# Shaping a helical minibinder against LpqN

The starting design was a helical minibinder of 86 residues, modelled with its third and fourth helices against the lipoprotein LpqN.

Target sequence: MTSQQVFPSEAFPAYPIISVNAPAGWTQQVVPDAVGALLAPAAEGRYTANVVISVSRRLPGYQLQDIAASVDSFLDALPDAVLLGTEPVVINGRDWHVREARYSHPQAGSLAQFTAVTVVHQHAAADIVQLTGSCQPSEDEDLKAIYSLVASADVTPAPLPAQ

Starting design: SLRDAVEADPEMKSDLEDLDSGLDNKRFAKFAIKVYRAARKNGVDPDTLDELRKLIDKLFVAKNSGDPNVGDIARALRDFIKALLA

Backbone model:
Amino acid sequence: MTSQQVFPSEAFPAYPIISVNAPAGWTQQVVPDAVGALLAPAAEGRYTANVVISVSRRLPGYQLQDIAASVDSFLDALPDAVLLGTEPVVINGRDWHVREARYSHPQAGSLAQFTAVTVVHQHAAADIVQLTGSCQPSEDEDLKAIYSLVASADVTPAPLPAQ
Amino acid sequence: SLRDAVEADPEMKSDLEDLDSGLDNKRFAKFAIKVYRAARKNGVDPDTLDELRKLIDKLFVAKNSGDPNVGDIARALRDFIKALLA
Repeated sequence: MTSQQVFPSEAFPAYPIISVNAPAGWTQQVVPDAVGALLAPAAEGRYTANVVISVSRRLPGYQLQDIAASVDSFLDALPDAVLLGTEPVVINGRDWHVREARYSHPQAGSLAQFTAVTVVHQHAAADIVQLTGSCQPSEDEDLKAIYSLVASADVTPAPLPAQ
Repeated sequence: SLRDAVEADPEMKSDLEDLDSGLDNKRFAKFAIKVYRAARKNGVDPDTLDELRKLIDKLFVAKNSGDPNVGDIARALRDFIKALLA
């Protein structure tokens, strides 16, 4: 005897709905292992500023504080990384933890990274939503565009499937 | 105040006391980042935070690229921090 199993379902929900506002000219592109990505207009000889959106699923009960506690271990794993700071922020009524860092990339040189994480509590899961912005630190307009994009984030649980 | 927050942290207080006699480049870079983090926590105005960040970023890029002006950039950052903490 067999039974049809369909995903997503009530027991295995879809990922959260994620919306952000991006500057004019930024485009969505498929990036492996991401649920979304936005890239600035390309220019020759210049690192393309980008925001990558990822989701990691955890069991119920996982909390935002668990992610915040792991921020300093990032420096231990990336010995050339420099942490400028971390802080809690509220964006569109949701608690986020943000991190700002600098690191050296073998091909791109110095890069700025701005990371924002939140936990979306869904039926039977806790989904970590992460926005990771990257640009060159010398490109102030790109950095501020990433800040604004992240500050516009609106993340909601997926609706439950109809019976 | 920001000055009070810096002086309440033993490591930052020691860095501040040694600032004029000279910190090595690595110790100075770490001090500047600690000041930036303290300034964020203590409600320093956004424009001042932005200027401090830009100077730290200039130093980071200059050190990574071997820029001959790295010393001038470090001095500008030190003068900014001294003014901020005065």

On helix 3, the binder's I33, Y36 and R37 lay over the target strand that carries V82, L84 and G85, and R40 formed a salt bridge with target E87. On helix 4, D50, R53, K54 and D57 faced the target's charged R102, D140 and K144. Further along, F60 rested on target V82, R102, Y103 and S110, V61 met P137, and N64 hydrogen-bonded to S104 and S110.

All structures and outcomes here were computed, and none was checked by experiment. Each trial edited the best design so far, called the parent, and was compared with it. Edits always refer to binder residues.

## The arginines of helices 3 and 4

Trial 1, R37I, was computed to be unfavorable. The arginine had lain against target L84 and G85. The variant could not be placed reliably, so its contacts offered no explanation.

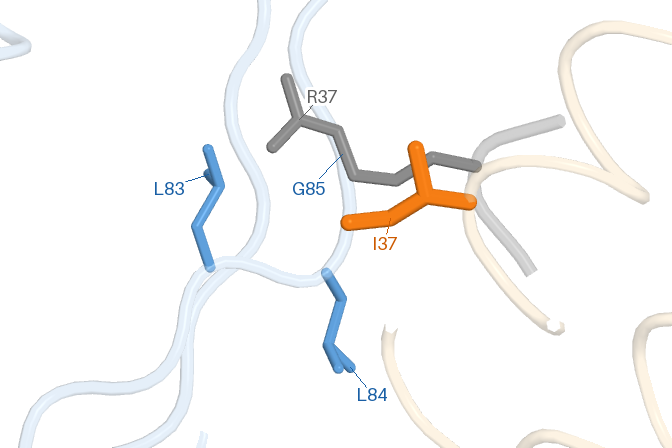
R37I near target L83, L84 and G85, with the old side chain in gray, the new one in orange and target residues in blue. The close-ups each come from a single predicted structure, whose polar contacts are dashed; the text goes by what most predictions agree on, which may be fewer bonds.

In trial 2, R53S lowered predicted affinity. R53 had paired with target D140 and touched L143, although it sat near the positive R102 and K144. The new pose was uncertain, but serine is short and neutral, and the lost attractions probably outweighed any relief from repulsion.

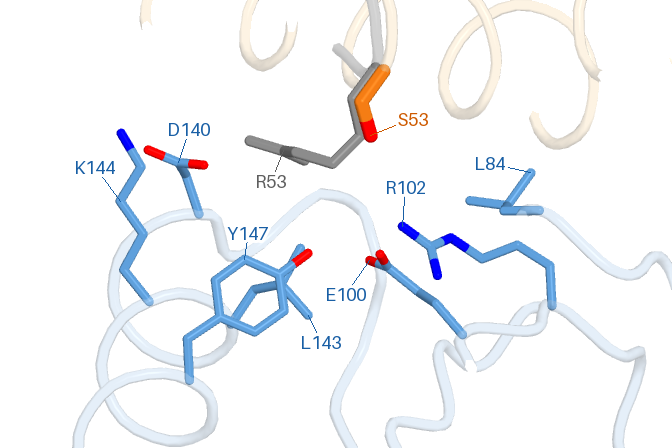
R53S, laid onto the parent's pose, near target R102, D140, L143 and K144.

Trial 3 combined R40E and N64Y, and the modelled interface deteriorated, leaving no dependable pose. The edits replaced both the partner of target E87 and the small amide that bonded to S104 and S110, so either could have been responsible.

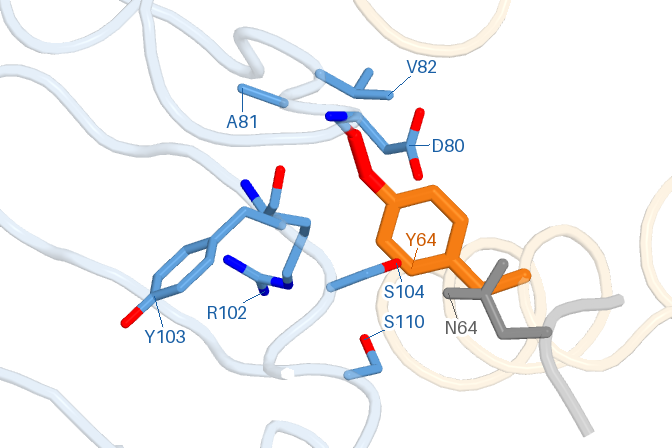
N64Y near target R102, Y103, S104 and S110.

R40E alone, in trial 4, was also computed to be unfavorable. The pose was again unreliable, but putting an acid opposite target E87 would be expected to turn attraction into repulsion. The effect of N64Y remained unknown.

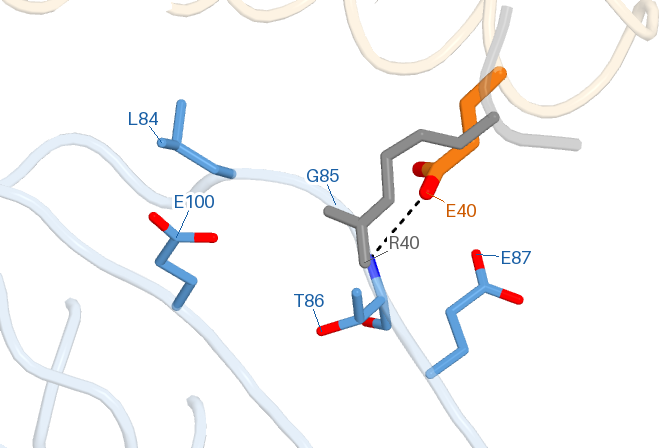
R40E near target L84, T86 and E87.

## The V82–L84 patch and the face of helix 4

With A29I and I33W in trial 5, predicted affinity was higher, and this variant became the parent. A29 had made no consistent contact, whereas isoleucine reached target V82. Position 33 went from touching V82 and L84 to touching L84 and R102. Binder R37 left L84, and D50 and R53 moved away from the like charges of target D140 and R102, respectively. Added hydrophobic coverage may have helped, but neither edit could be credited separately.

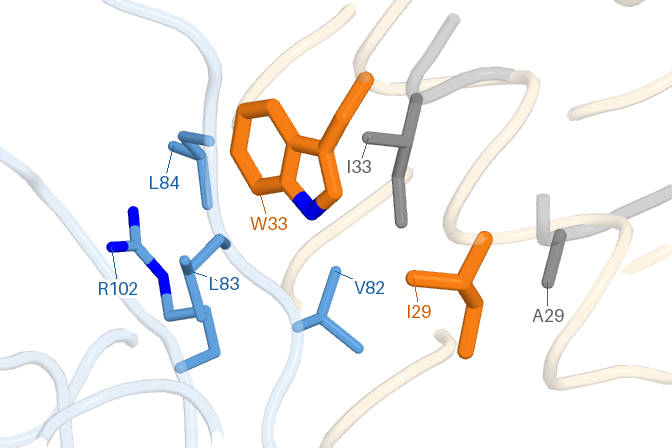
A29I and I33W near target V82, L83, L84 and R102.

The modelled interface deteriorated in trial 6, with V61H. In this parent the valine only grazed target S110 and P137. A larger, polar ring may have fitted poorly there, though the pose was too uncertain to tell.

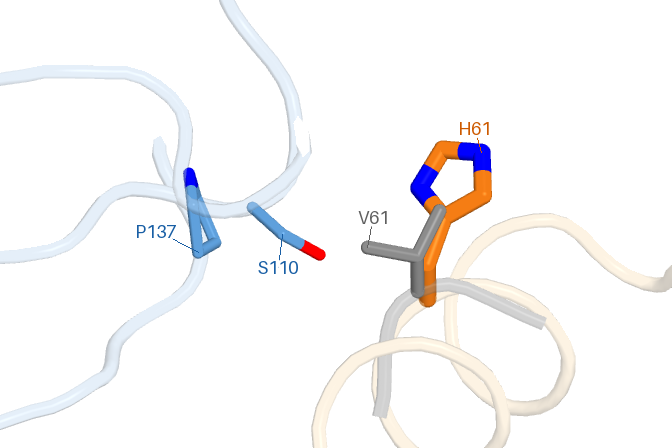
V61H near target S110 and P137.

Trial 7, K54A, gave lower predicted affinity. The lysine had only brushed target D140, and alanine made no lasting contact. Even a loosely placed positive charge may have been useful near that acid.

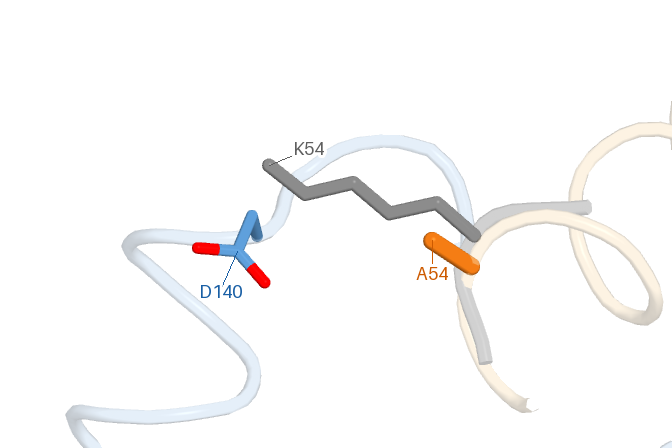
K54A near target D140.

F60Y, in trial 8, left predicted affinity about the same and was not kept. The ring still lay on target V82, R102, Y103 and S110, and its hydroxyl added hydrogen bonds to the backbone of D80 and Y103. Those bonds may only have repaid the cost of removing water from the polar groups.

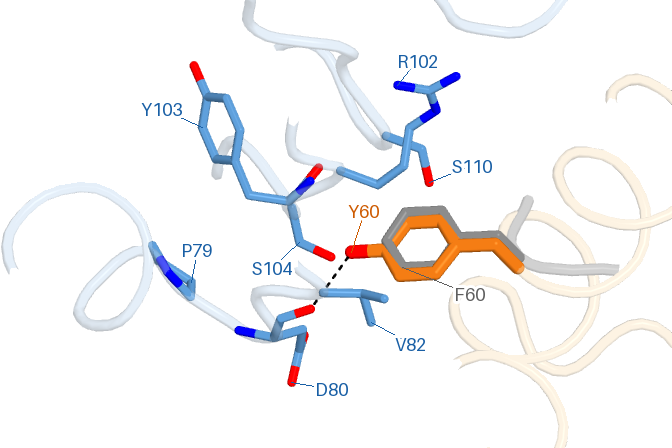
F60Y near target D80, V82, R102, Y103 and S110.

In trial 9, W33G greatly improved the modelled interface and was carried forward. Tryptophan had rested on target L84 and R102, while glycine made only faint contact with V82, L83 and L84. The pose shifted, however. Binder K30 and R37 gained hydrogen bonds to the backbone of target A81 and L83, respectively, and Y36 settled on L84. Removing the bulky ring probably let helix 3 seat better, so that the gain came through its neighbors.

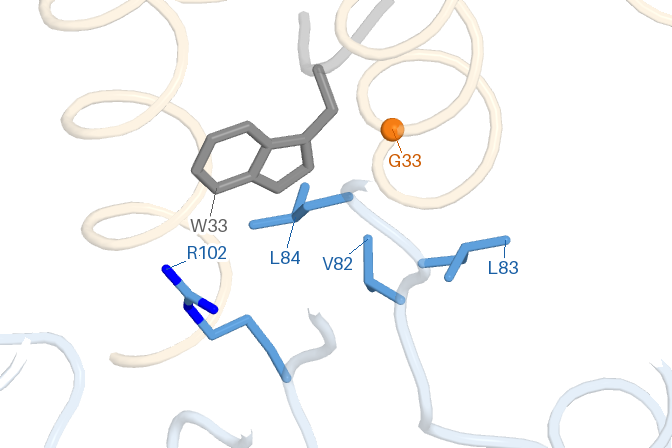
W33G near target V82, L83, L84 and R102.

## Along the target's loop and strand, P79 to E87

Trial 10, I29Y with I56K, was computed to be strongly unfavorable. Binder I29 had covered target V82, and I56 on helix 4 had covered L84. No trustworthy pose emerged. Extra bulk at one hydrophobic contact and a charge at the other were both plausible causes.

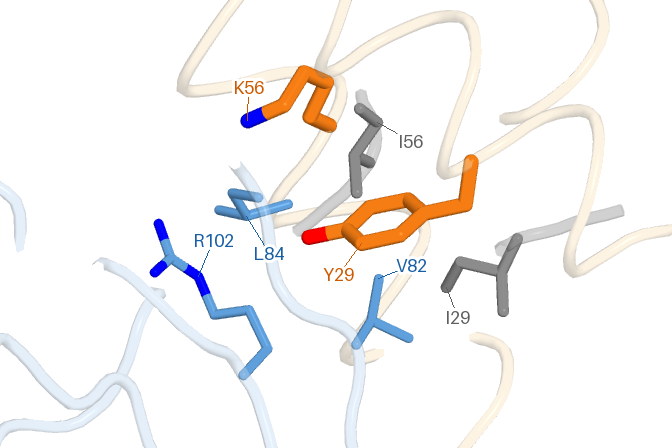
I29Y and I56K near target V82, L84 and R102.

Predicted affinity was much lower in trial 11, which paired R37L with R40D. Leucine kept contact with target L84 but lost the arginine's contacts with L83 and G85, including its backbone hydrogen bond. Aspartate touched T86 but gave up the E87 salt bridge and a hydrogen bond to the L84 backbone. Binder I56 also left L84. The result echoed R40E, although the share due to R37L was unknown.

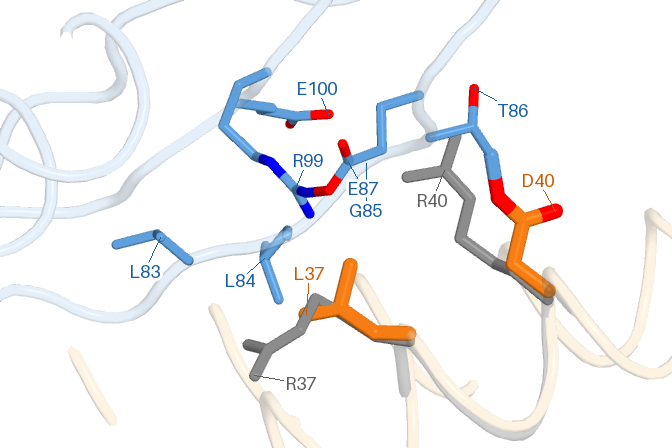
R37L and R40D near target L83, L84, G85, T86 and E87.

Trial 12 returned to R37I, which now improved the modelled interface and gave the next parent. Isoleucine lost the hydrogen bond to the target's L83 backbone but stayed against L83, L84 and G85, a surface suited to a nonpolar side chain. Binder K26 gained a salt bridge with target D80, and K30 bonded to the P79 backbone. The same edit had been unfavorable in trial 1, so its value apparently depended on I29, G33 and the shifted pose.

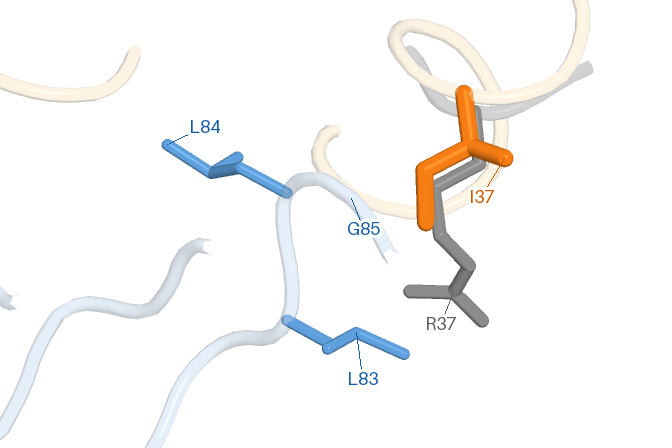
R37I near target L83, L84 and G85.

R40Q, in trial 13, was computed to be highly unfavorable. Glutamine touched target T86 and bonded to its backbone, but arginine's links to E87 and the L84 backbone were gone. Further away, binder K26, K30 and R53 lost their contacts with target D80, P79 and L143, respectively. Since even a neutral replacement fared badly, the arginine itself seemed to help hold the pose.

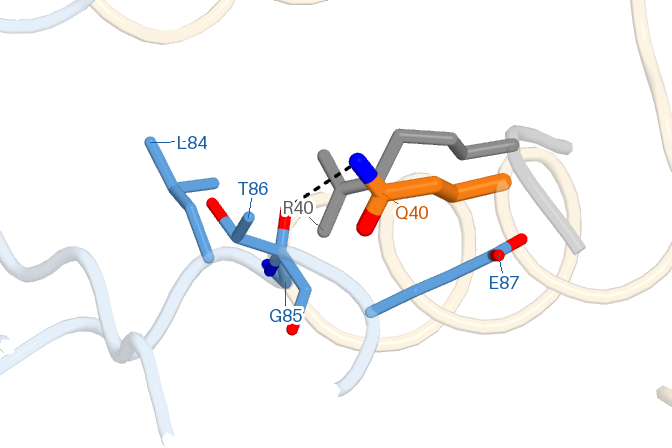
R40Q near target L84, T86 and E87.

The modelled interface deteriorated sharply with S21D and K30Y in trial 14. Position 21, on helix 2, made no regular target contact before or after. Tyrosine lost the lysine's bond to the target's P79 backbone and only skimmed A81 and V82, while binder R40 lost its bond to the L84 backbone. The contacts pointed to K30Y, but an indirect effect of S21D could not be excluded.

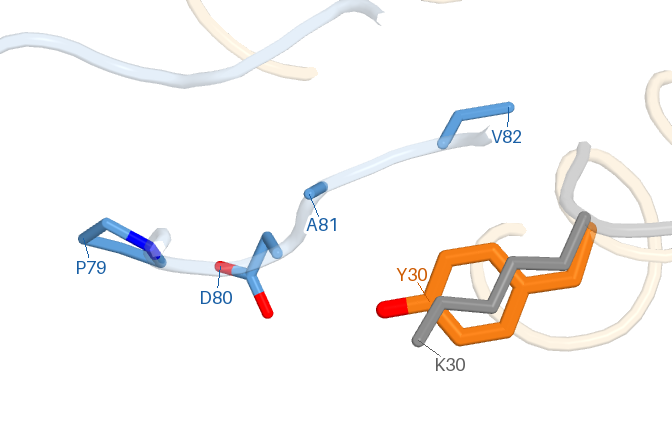
K30Y near target P79, D80, A81 and V82.

Trial 15 joined K26I to R40Q, and predicted affinity was lower. Isoleucine touched target D80 but could not form the lysine's salt bridge. Glutamine again lay on T86, without the links to E87 and L84, and binder K30, I37 and R53 also lost contacts. The drop was milder than with R40Q alone, for reasons the contacts did not reveal.

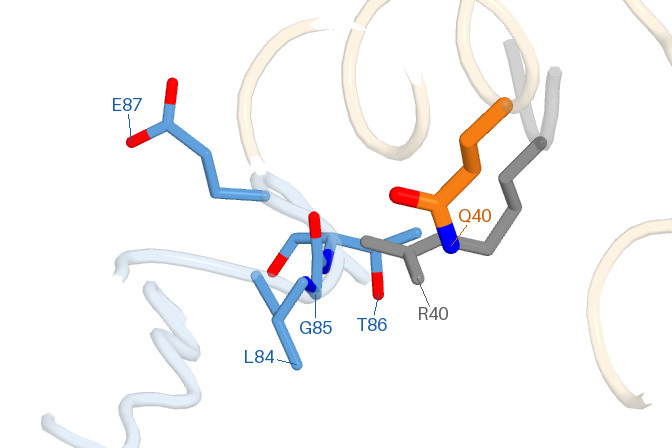
R40Q near target L84, G85, T86 and E87.

## Opposite target R102 and V82

In trial 16, D57W made predicted affinity much lower. The aspartate had sat against target R102 and P137, forming a salt bridge with R102. The variant could not be positioned with confidence. Tryptophan removed the charge and probably crowded the site.

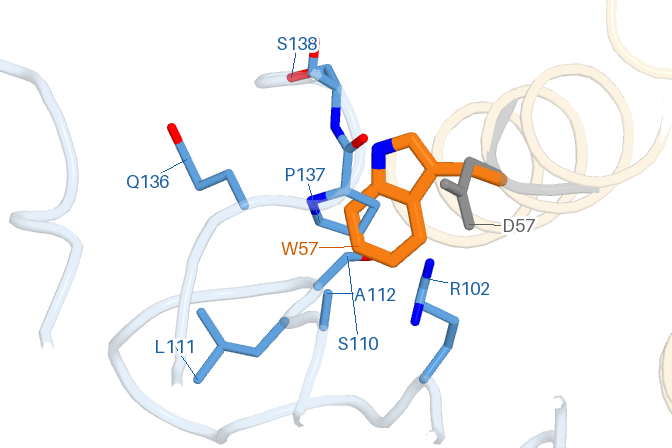
D57W, laid onto the parent's pose, near target R102, S110 and P137.

Trial 17 tested I29Y alone, and the modelled interface deteriorated markedly. Tyrosine still touched target V82, but binder K26, K30 and R53 lost their contacts with D80, P79 and L143, respectively. The larger ring may have disturbed how the helices sat. It could also have accounted for trial 10, leaving I56K unresolved.

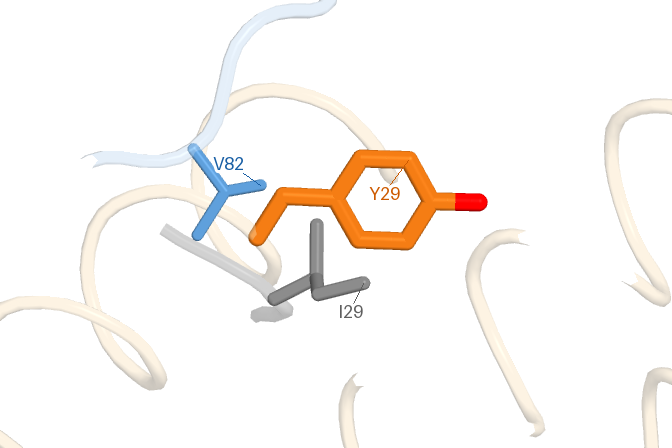
I29Y near target V82.

## What LpqN wants from a binder

The best design came from trial 12 and differed from the start by A29I, I33G and R37I. Its interface was confidently modelled, and its predicted affinity was much higher than that of the starting design.

Final design: SLRDAVEADPEMKSDLEDLDSGLDNKRFIKFAGKVYIAARKNGVDPDTLDELRKLIDKLFVAKNSGDPNVGDIARALRDFIKALLA

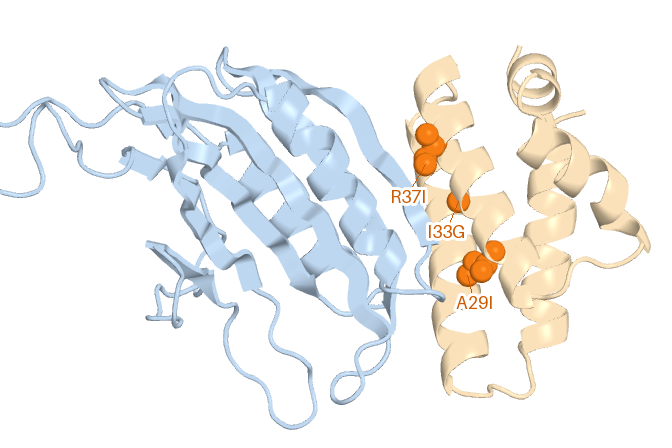
The final complex, with the target in pale blue, the binder in pale orange and the side chains that differ from the start as orange spheres.

The predictions favored nonpolar coverage of the target strand from V82 to G85, supplied by binder I29, Y36, I37 and I56. They favored glycine over tryptophan at position 33, and isoleucine at 37 only after the edits at 29 and 33. On helix 4, position 60 accepted either phenylalanine or tyrosine, while valine suited position 61 better than histidine.

Around this core, the predictions favored complementary charges: binder R40 opposite target E87, D57 opposite R102, and R53, supported by K54, near D140. Binder K26, K30, D50 and N64 added polar contacts, though none was tested alone. The changes to avoid, by these predictions, were bulky aromatics at 29, 33 or 57, an acid or glutamine at 40, and short neutral side chains at 53 or 54.